A binder for this site on YacB, a protein from Gammaproteobacteria, faces a mixed chemical problem. Aliphatic and aromatic side chains lie among histidines, arginines and lysines, so it must cover greasy surface while leaving polar groups either a partner or access to water.

The target sequence is: MMEVFWTMLASQDRKRIREYIAEQNLMAAIELDERIGYSASSLAGQPYKGRNGRVEGTRELVIHPHFVLVYEVDSQWGKVYILRVTAWHQKFRTS

The starting antibody Fv is: VH: QVQLQESGPGLVKPSQTLSLTCSFSGFSLSDSDVLAGWIRQPSGKGLEWLAYIDSDDYKRYNPSLKSRLTISKDTSKNQVSLKITSVTAADTAVYFCARYTHKGLDYWGQGTLVTVSS VL: DIQMTQSTSSLSASVGDRVTITCRASQRNIFFFAWYQQKPGKAVKLLIYYEDTLQSGVPSRFSGSGSGTDYTLTISSLQQEDFATYFCQQESFNTSTFGQGTKLEIK

Modelled complex:
């Protein structure tokens, strides 16, 4: 079992997504946030189930049709770092 | 080559449970990049999204039908199933399964007609 | 929830025509917009995703545009095989909805 850590950027992404969706649909915001948390936690037991990421050294796990969890596995120290939570569509990405 | 094939009962009586199965070939339901979903189309009407399920068994349902829907998968058979309880004539439709990615519903089955009638 | 309206249910055109099909969302907050083609006896095909990105294998005569609430599918020079029904689709937070469809018929 690996230990999962949330970076400051990923935590900010998660908060921004939750707040954006909650303005329009509170239940959707809760459901997506729960999926984000569940998906990140599942990497403790299955760190390689996401695909190789677009950035070298990262991996990507699809958590919703239009959102991905970007993460990194440090197998030497038994750690998974959640780096970003991003949308596939360019117009919703933070650059 | 990606292919999807629906299988269903054809005719179901009111108040019974409608059960559908979709068989996939050309990709695996264990692929973390894909989801599987169900859409229906009543005769002469538009498309209505029903549900999808991802590789982690996480499920989403159309909120207006959520209490009656159950989606499940059998990864060993590469199949996805949908159940709709307490059917009425309003559930008569062509039922499609589809593969779902960040590009949307990129592959669909040809659909199977289910008629709810006494 | 977000409703998608295709104001035209049927459109007549001839081979070689430029055809535009429109779709309007009831709200601006959609995360995903796509166009699909449906022909009798065939699987539905994805044509355009993310408003304007052409799916692999779709002829370049198809294009999409729009943002916010107003979206269009354009066929620059209609071919015999393009007579079909076209649906728009949005996804927002936890729902997916389709337009009612526009049937493109031979004139």
């Amino acid at each position: 079992m690996m230990e999962v850590f949330w970076t400051m950027l990923a935590s900010q992404d998660r908060k921004r997504i939750r707040e954006y969706i909650a303005e329009q649909n509170l239940m959707a915001a809760i459901e997506l946030d729960e999926r984000i948390g569940y998906s990140a936690s599942s990497l403790a037991g299955q760190p390689y189930k996401g695909r190789n990421g677009r950035v070298e050294g990262t991996r990507e796990l699809v958590i919703h049709p239009h959102f991905v969890l970007v993460y990194e596995v440090d197998s030497q120290w038994g750690k998974v770092y959640i780096l970003r939570v991003t949308a596939w569509h360019q117009k919703f990405r933070t650059s | 080559q990606v292919q999807l094939q629906e299988s269903g009962p054809g005719l179901v009586k009111p108040s019974q449970t409608l059960s559908l199965t979709c068989s996939f070939s050309g990709f695996s339901l264990s692929d973390s990049d894909v989801l599987a979903g169900w859409i229906r189309q009543p005769s002469g009407k538009g498309l209505e999204w029903l549900a999808y399920i991802d590789s982690d068994d996480y499920k989403r349902y159309n909120p207006s039908l959520k209490s009656r829907l159950t989606i499940s998968k059998d990864t060993s058979k590469n199949q996805v199933s949908l159940k709709i309880t307490s059917v009425t004539a309003a559930d008569t439709a062509v039922y499609f399964c589809a593969r779902y990615t960040h590009k949307g519903l990129d592959y669909w089955g040809q659909g199977t007609l289910v008629t709810v009638s006494s | 929830d977000i409703q998608m309206t295709q104001s035209t249910s049927s459109l007549s055109a001839s081979v070689g025509d430029r055809v535009t099909i429109t779709c309007r969302a009831s709200q601006r907050n959609i995360f995903f917009f796509a166009w699909y083609q449906q022909k009798p006896g065939k699987a539905v095909k994805l044509l355009i995703y993310y408003e304007d990105t052409l799916q692999s294998g779709v002829p370049s005569r198809f294009s999409g545009s729009g943002s916010g609430t107003d979206y269009t599918l354009t066929i620059s020079s209609l071919q015999q095989e393009d007579f079909a029904t076209y649906f728009c689709q949005q996804e927002s937070f936890n729902t997916s909805t389709f337009g009612q469809g526009t049937k493109l018929e031979i004139k």

Every structure and every verdict on binding here comes from computation, not experiment. Binder residues carry HC (heavy chain) or LC (light chain), and all others belong to the target. Numbering runs sequentially along each chain, not by an antibody scheme. Each step edits the template, meaning the best design so far, and is compared with it.

What happens when HC Y100F in CDR-H3 is paired with LC E51P in CDR-L2? Computed binding goes down, and no reliable pose emerges. In the template, HC Y100 rests on target P65, while LC E51 hydrogen-bonds to H89 and forms a salt bridge with K91. The edits remove a hydroxyl and a carboxylate together, so neither can be blamed alone.

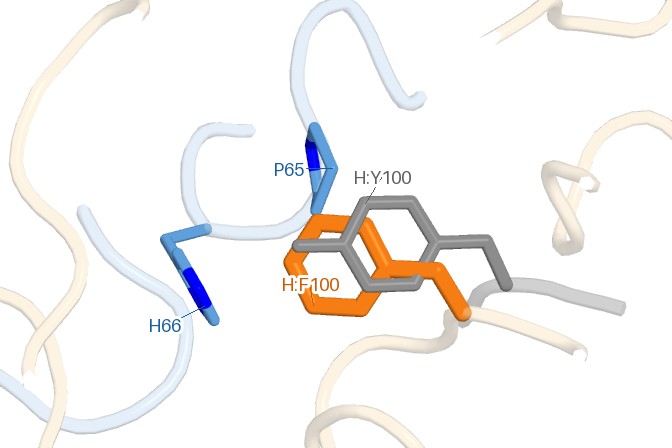
HC Y100F near target P65 and H66, with the old side chain gray, the new one orange and target residues blue. Here and below, any dashes link polar atoms that lie close in one sampled model; the description keeps to bonds found in a majority of the models.

How does HC R60L in CDR-H2 fare? It ranks about the same, and the template stays. The arginine touches target H64 but sits near the like charge of R35, whereas leucine finds no lasting contact. Relief from repulsion may be offset by lost packing.

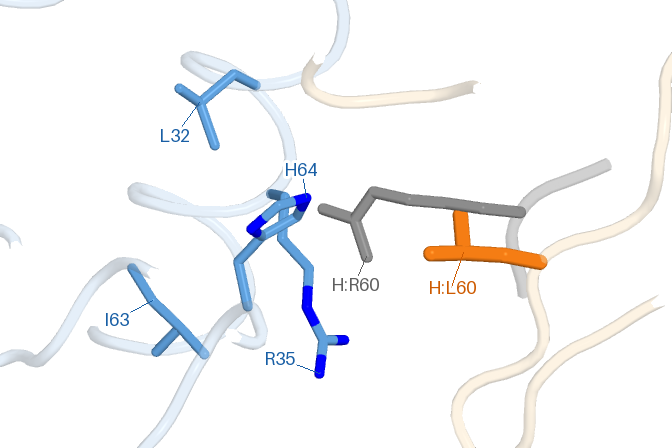
HC R60L with target L32, R35, I63 and H64.

What does LC E51N do by itself? It gives a poorer predicted binder, with no dependable pose. Asparagine is shorter than glutamate and neutral, so it cannot keep the salt bridge to target K91 and may not reach H89, a plausible source of the loss.

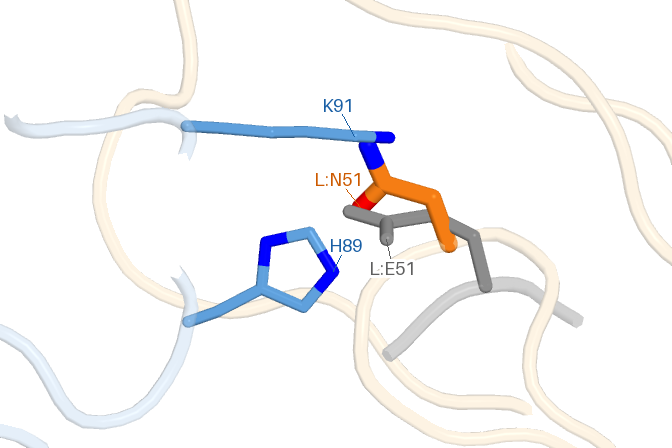
LC E51N beside target H89 and K91.

What follows from HC H102I in CDR-H3 with LC Y50T in CDR-L2? Computed binding holds level, and neither edit is kept. Isoleucine retains the histidine's contact with target W88 and adds H66, while the small threonine keeps H89 but gives up the tyrosine's contact with W88. These changes may cancel.

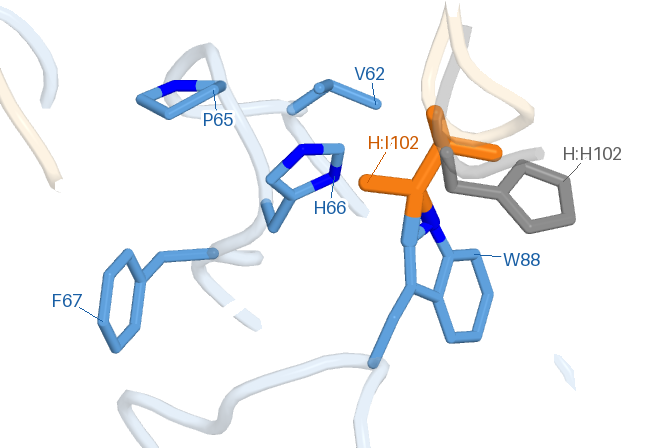
HC H102I among target P65, H66, F67 and W88.

Where does HC Y58D in CDR-H2, combined with LC Y50L, place the design? It ranks lower and cannot be placed on the target with confidence. Two aromatic rings disappear, one from against target R35 and the other from W88 and H89. Either loss could be responsible.

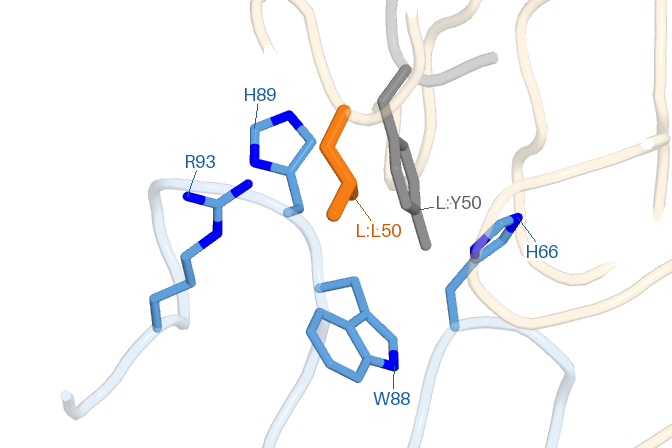
LC Y50L near target H66, W88 and H89.

What about HC H102K together with LC F93L in CDR-L3? The pair is computed to be unfavorable, and its pose is uncertain. In the template, HC H102 lies against target W88, and LC F93 covers I21, Q24 and A28. A flexible cation and a smaller hydrophobe may fit less well than the rings, though their effects cannot be separated.

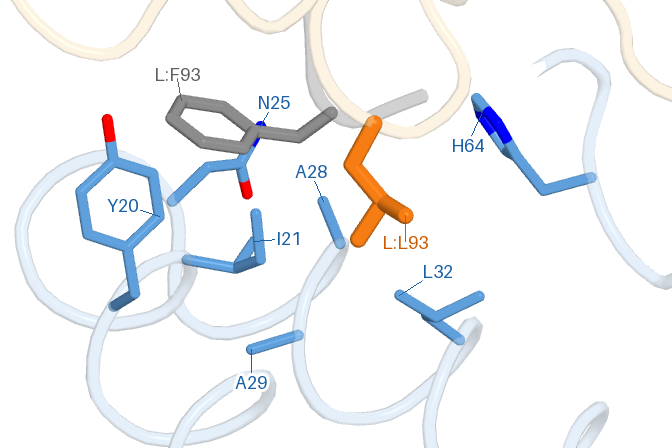
LC F93L among target I21, A28, L32 and H64.

How do HC D54L in CDR-H2 and LC S92V in CDR-L3 affect the design? Computed binding goes up, and both edits enter the template. HC 54 trades a salt bridge with target R35 for packing against I63, while LC 92 has no persistent contact before or after. Covering nonpolar surface may be worth more here than the charge pair, but the leucine is not tested alone.

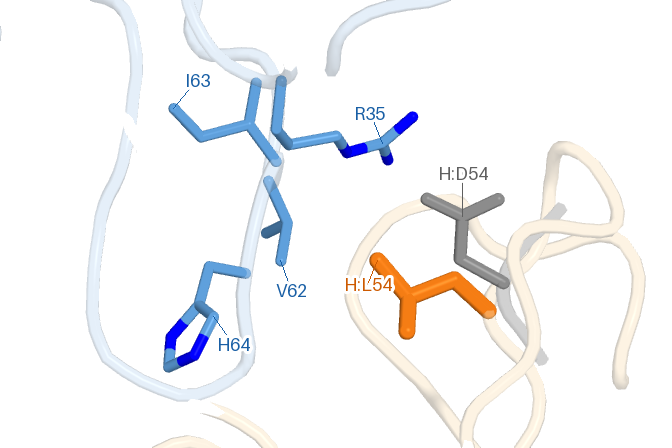
HC D54L with target R35, V62, I63 and H64.

What is the effect of HC S32N in CDR-H1? The ranking hardly moves, so serine stays. Serine only grazes target K49, R51 and V62, and asparagine brushes a similar patch just as lightly, apparently adding no firm interaction.

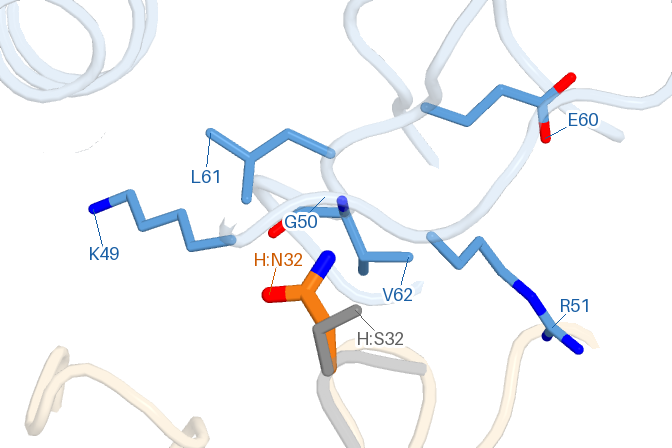
HC S32N near target K49, G50, R51 and V62.

How does the template respond to HC Y58N? The result is a large predicted loss, with no trustworthy pose. Tyrosine lies against target R35, and an aromatic face suits arginine's flat, positive group. A small amide probably cannot replace that surface.

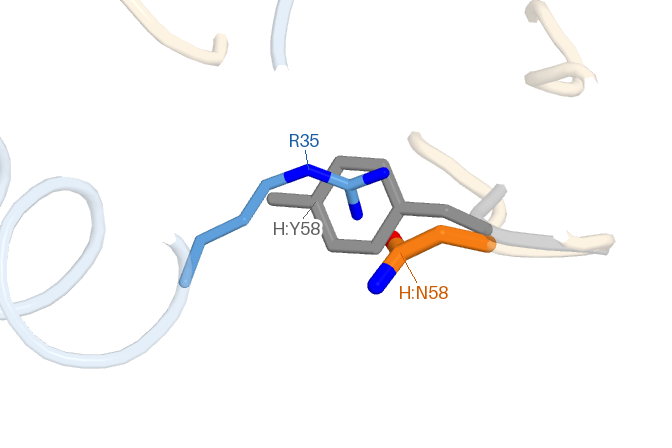
HC Y58N beside target R35.

And what does HC Y58R do? It ranks far lower, again without a settled pose. Arginine restores bulk but would put a positive charge beside target R35. With the aspartate and asparagine variants, this suggests that the ring itself matters.

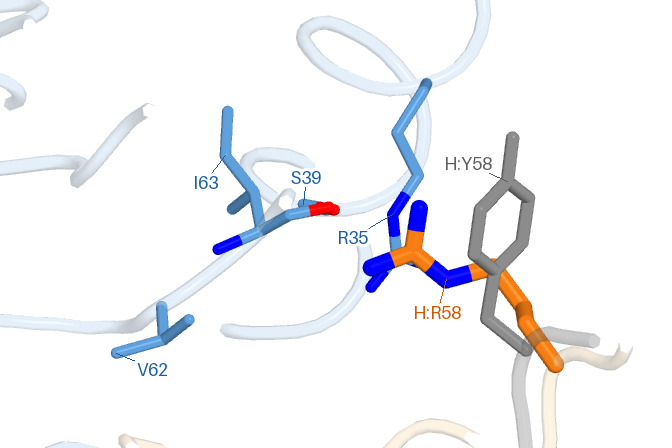
HC Y58R, laid onto the template's pose, with target R35, S39, V62 and I63.

What happens when HC S32N is joined by HC V34I, also in CDR-H1? Predicted binding is essentially unchanged, and the template stands. Asparagine now hydrogen-bonds to the backbone of target K49, while neither residue at HC 34 holds a contact. The new bond may merely replace one to water.

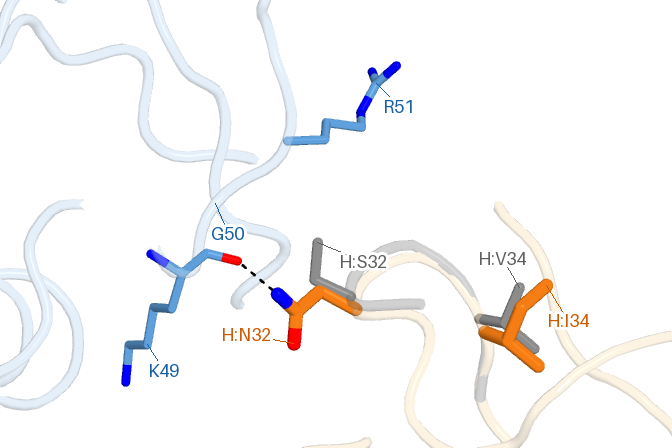
HC S32N and HC V34I with target K49, G50 and R51.

How does LC I30E in CDR-L1 compare? It ranks level with the template and is not adopted. Glutamate keeps this position's backbone hydrogen bond to target K91 and adds packing and a salt bridge there, but loses the isoleucine's contact with Q24. The cost of stripping water from the charges may absorb the benefit.

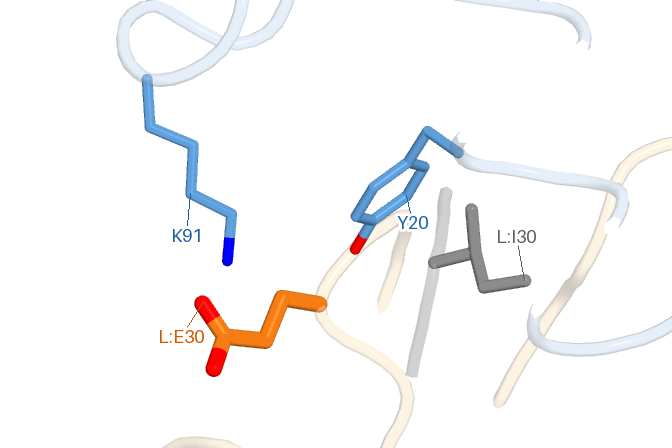
LC I30E near target Y20 and K91, with the old binder laid onto the new pose.

What does HC R60L do in the present template? It makes a far better predicted binder and is carried forward. The arginine, by now paired with target E31, gives way to a leucine against P65. Elsewhere, HC L35 and HC Y100 gain contact with W88 and HC S32 bonds to the K49 backbone, although a few contacts lapse, including HC Y52 with P65. The same edit made little difference before HC D54L and LC S92V, so that pair seems to create a setting in which leucine can reach nonpolar surface.

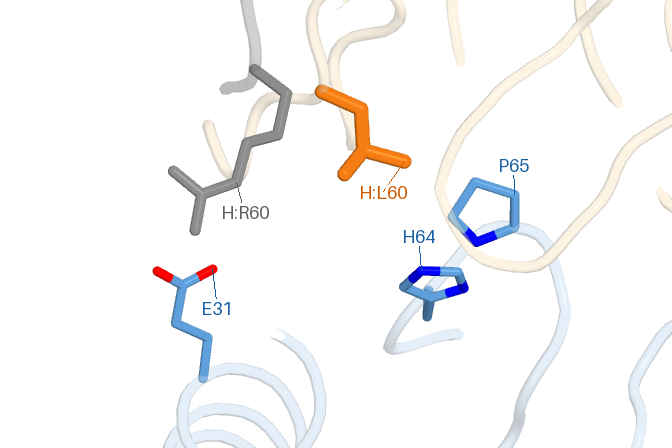
HC R60L with target E31, H64 and P65.

What comes of HC Y100F on its own? Computed binding goes down sharply. Tyrosine touches target P65, W88 and H89 and hydrogen-bonds to H89, whereas phenylalanine keeps only P65. LC V92 also loses a backbone hydrogen bond to H66. The hydroxyl is the only chemical difference, so it likely anchors the ring against the target loop.

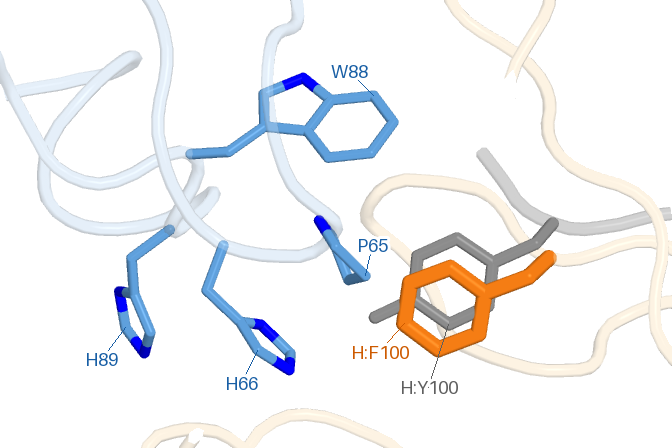
HC Y100F among target P65, H66, W88 and H89.

What if HC Y100F comes with HC D33I in CDR-H1? This design also ranks far lower. Isoleucine keeps the aspartate's packing with target R51 and adds V62, and phenylalanine now reaches both P65 and W88. The hydrogen bonds to H89 and H66 are still missing, which suggests that extra greasy contact cannot substitute for them.

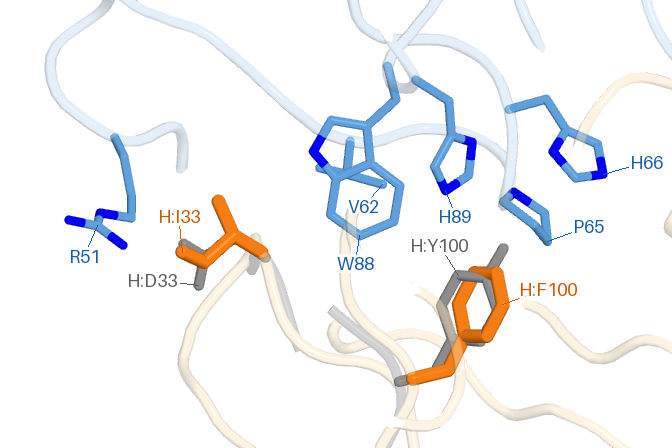
HC Y100F and HC D33I with target R51, V62, P65, W88 and H89.

How does HC H102D turn out? It is a predicted gain and joins the template. Like histidine, aspartate lies against target W88 and uses its backbone to hydrogen-bond to H89, so the contacts do not explain the result. A negative charge may suit a loop that carries K91.

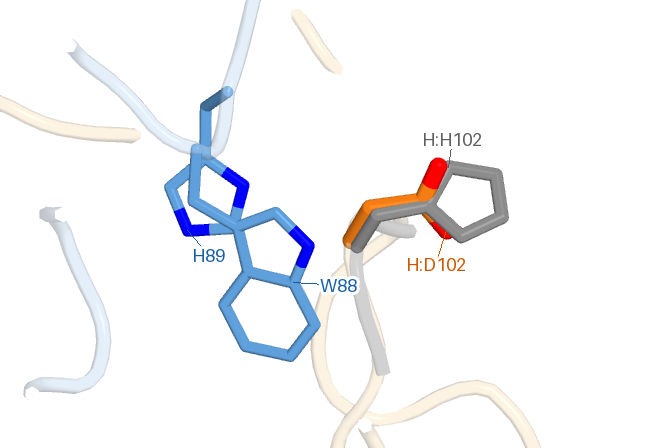
HC H102D beside target W88 and H89.

What does LC I30T bring? Computed binding stays about where it is, and isoleucine remains. Neither side chain engages the target steadily at this stage. Neighboring LC N29 stops packing against Q24, apparently at little cost.

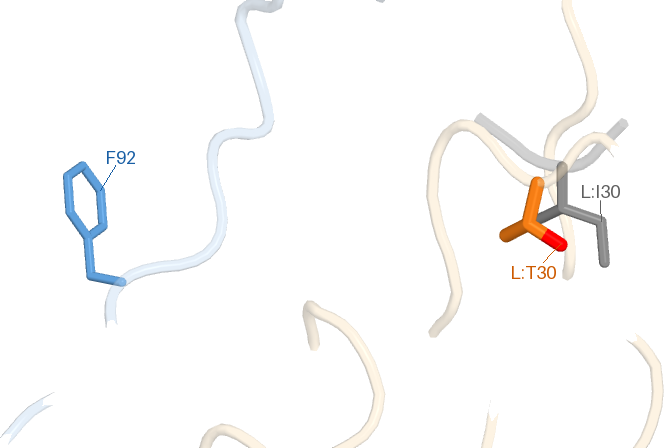
LC I30T near target F92.

How about LC I30R? It is computed to be strongly unfavorable. Arginine gains packing and a hydrogen bond with target Y20, but LC N29 loses both its packing and its hydrogen bond with Q24. Since threonine sheds that packing harmlessly, the lost hydrogen bond, or a loop shift behind it, is the likelier cause.

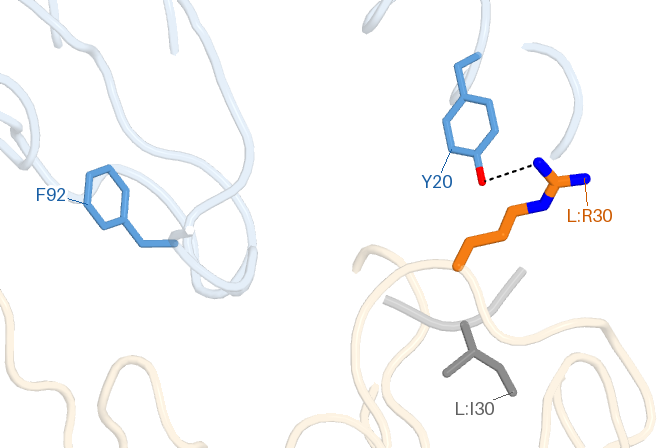
LC I30R with target Y20 and F92.

The best design carries HC D54L, HC R60L, HC H102D and LC S92V, and is a far better predicted binder than the start. Its sequence is: VH: QVQLQESGPGLVKPSQTLSLTCSFSGFSLSDSDVLAGWIRQPSGKGLEWLAYILSDDYKLYNPSLKSRLTISKDTSKNQVSLKITSVTAADTAVYFCARYTDKGLDYWGQGTLVTVSS VL: DIQMTQSTSSLSASVGDRVTITCRASQRNIFFFAWYQQKPGKAVKLLIYYEDTLQSGVPSRFSGSGSGTDYTLTISSLQQEDFATYFCQQEVFNTSTFGQGTKLEIK

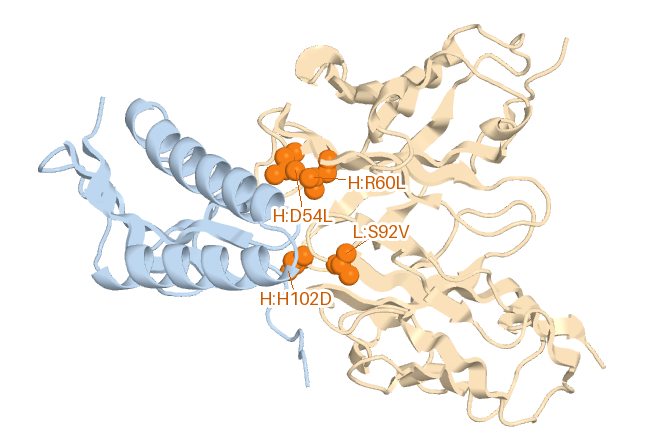
The whole final complex, with the target pale blue, the binder pale orange and the side chains that differ from the start as orange spheres.

Against this target, the predictions favor nonpolar cover for I63, H64 and P65, supplied by leucines at HC 54 and HC 60 in a design that also has LC V92. They favor tyrosine at HC 58, whose ring meets R35, and at HC 100, which combines packing on P65 and W88 with a hydrogen bond to H89. Aspartate is preferred at HC 102 beside W88, and glutamate over asparagine at LC 51, at least in the starting design. LC F31 and LC F93 cover the patch around I21 and F67 in the final model, though neither is tested alone.

The predictions argue against removing the HC 100 hydroxyl, replacing the HC 58 ring with a polar or charged group, or putting arginine at LC 30. Added polar contacts at HC 32 or LC 30 bring no computed gain, so a new contact is best judged together with whatever it displaces.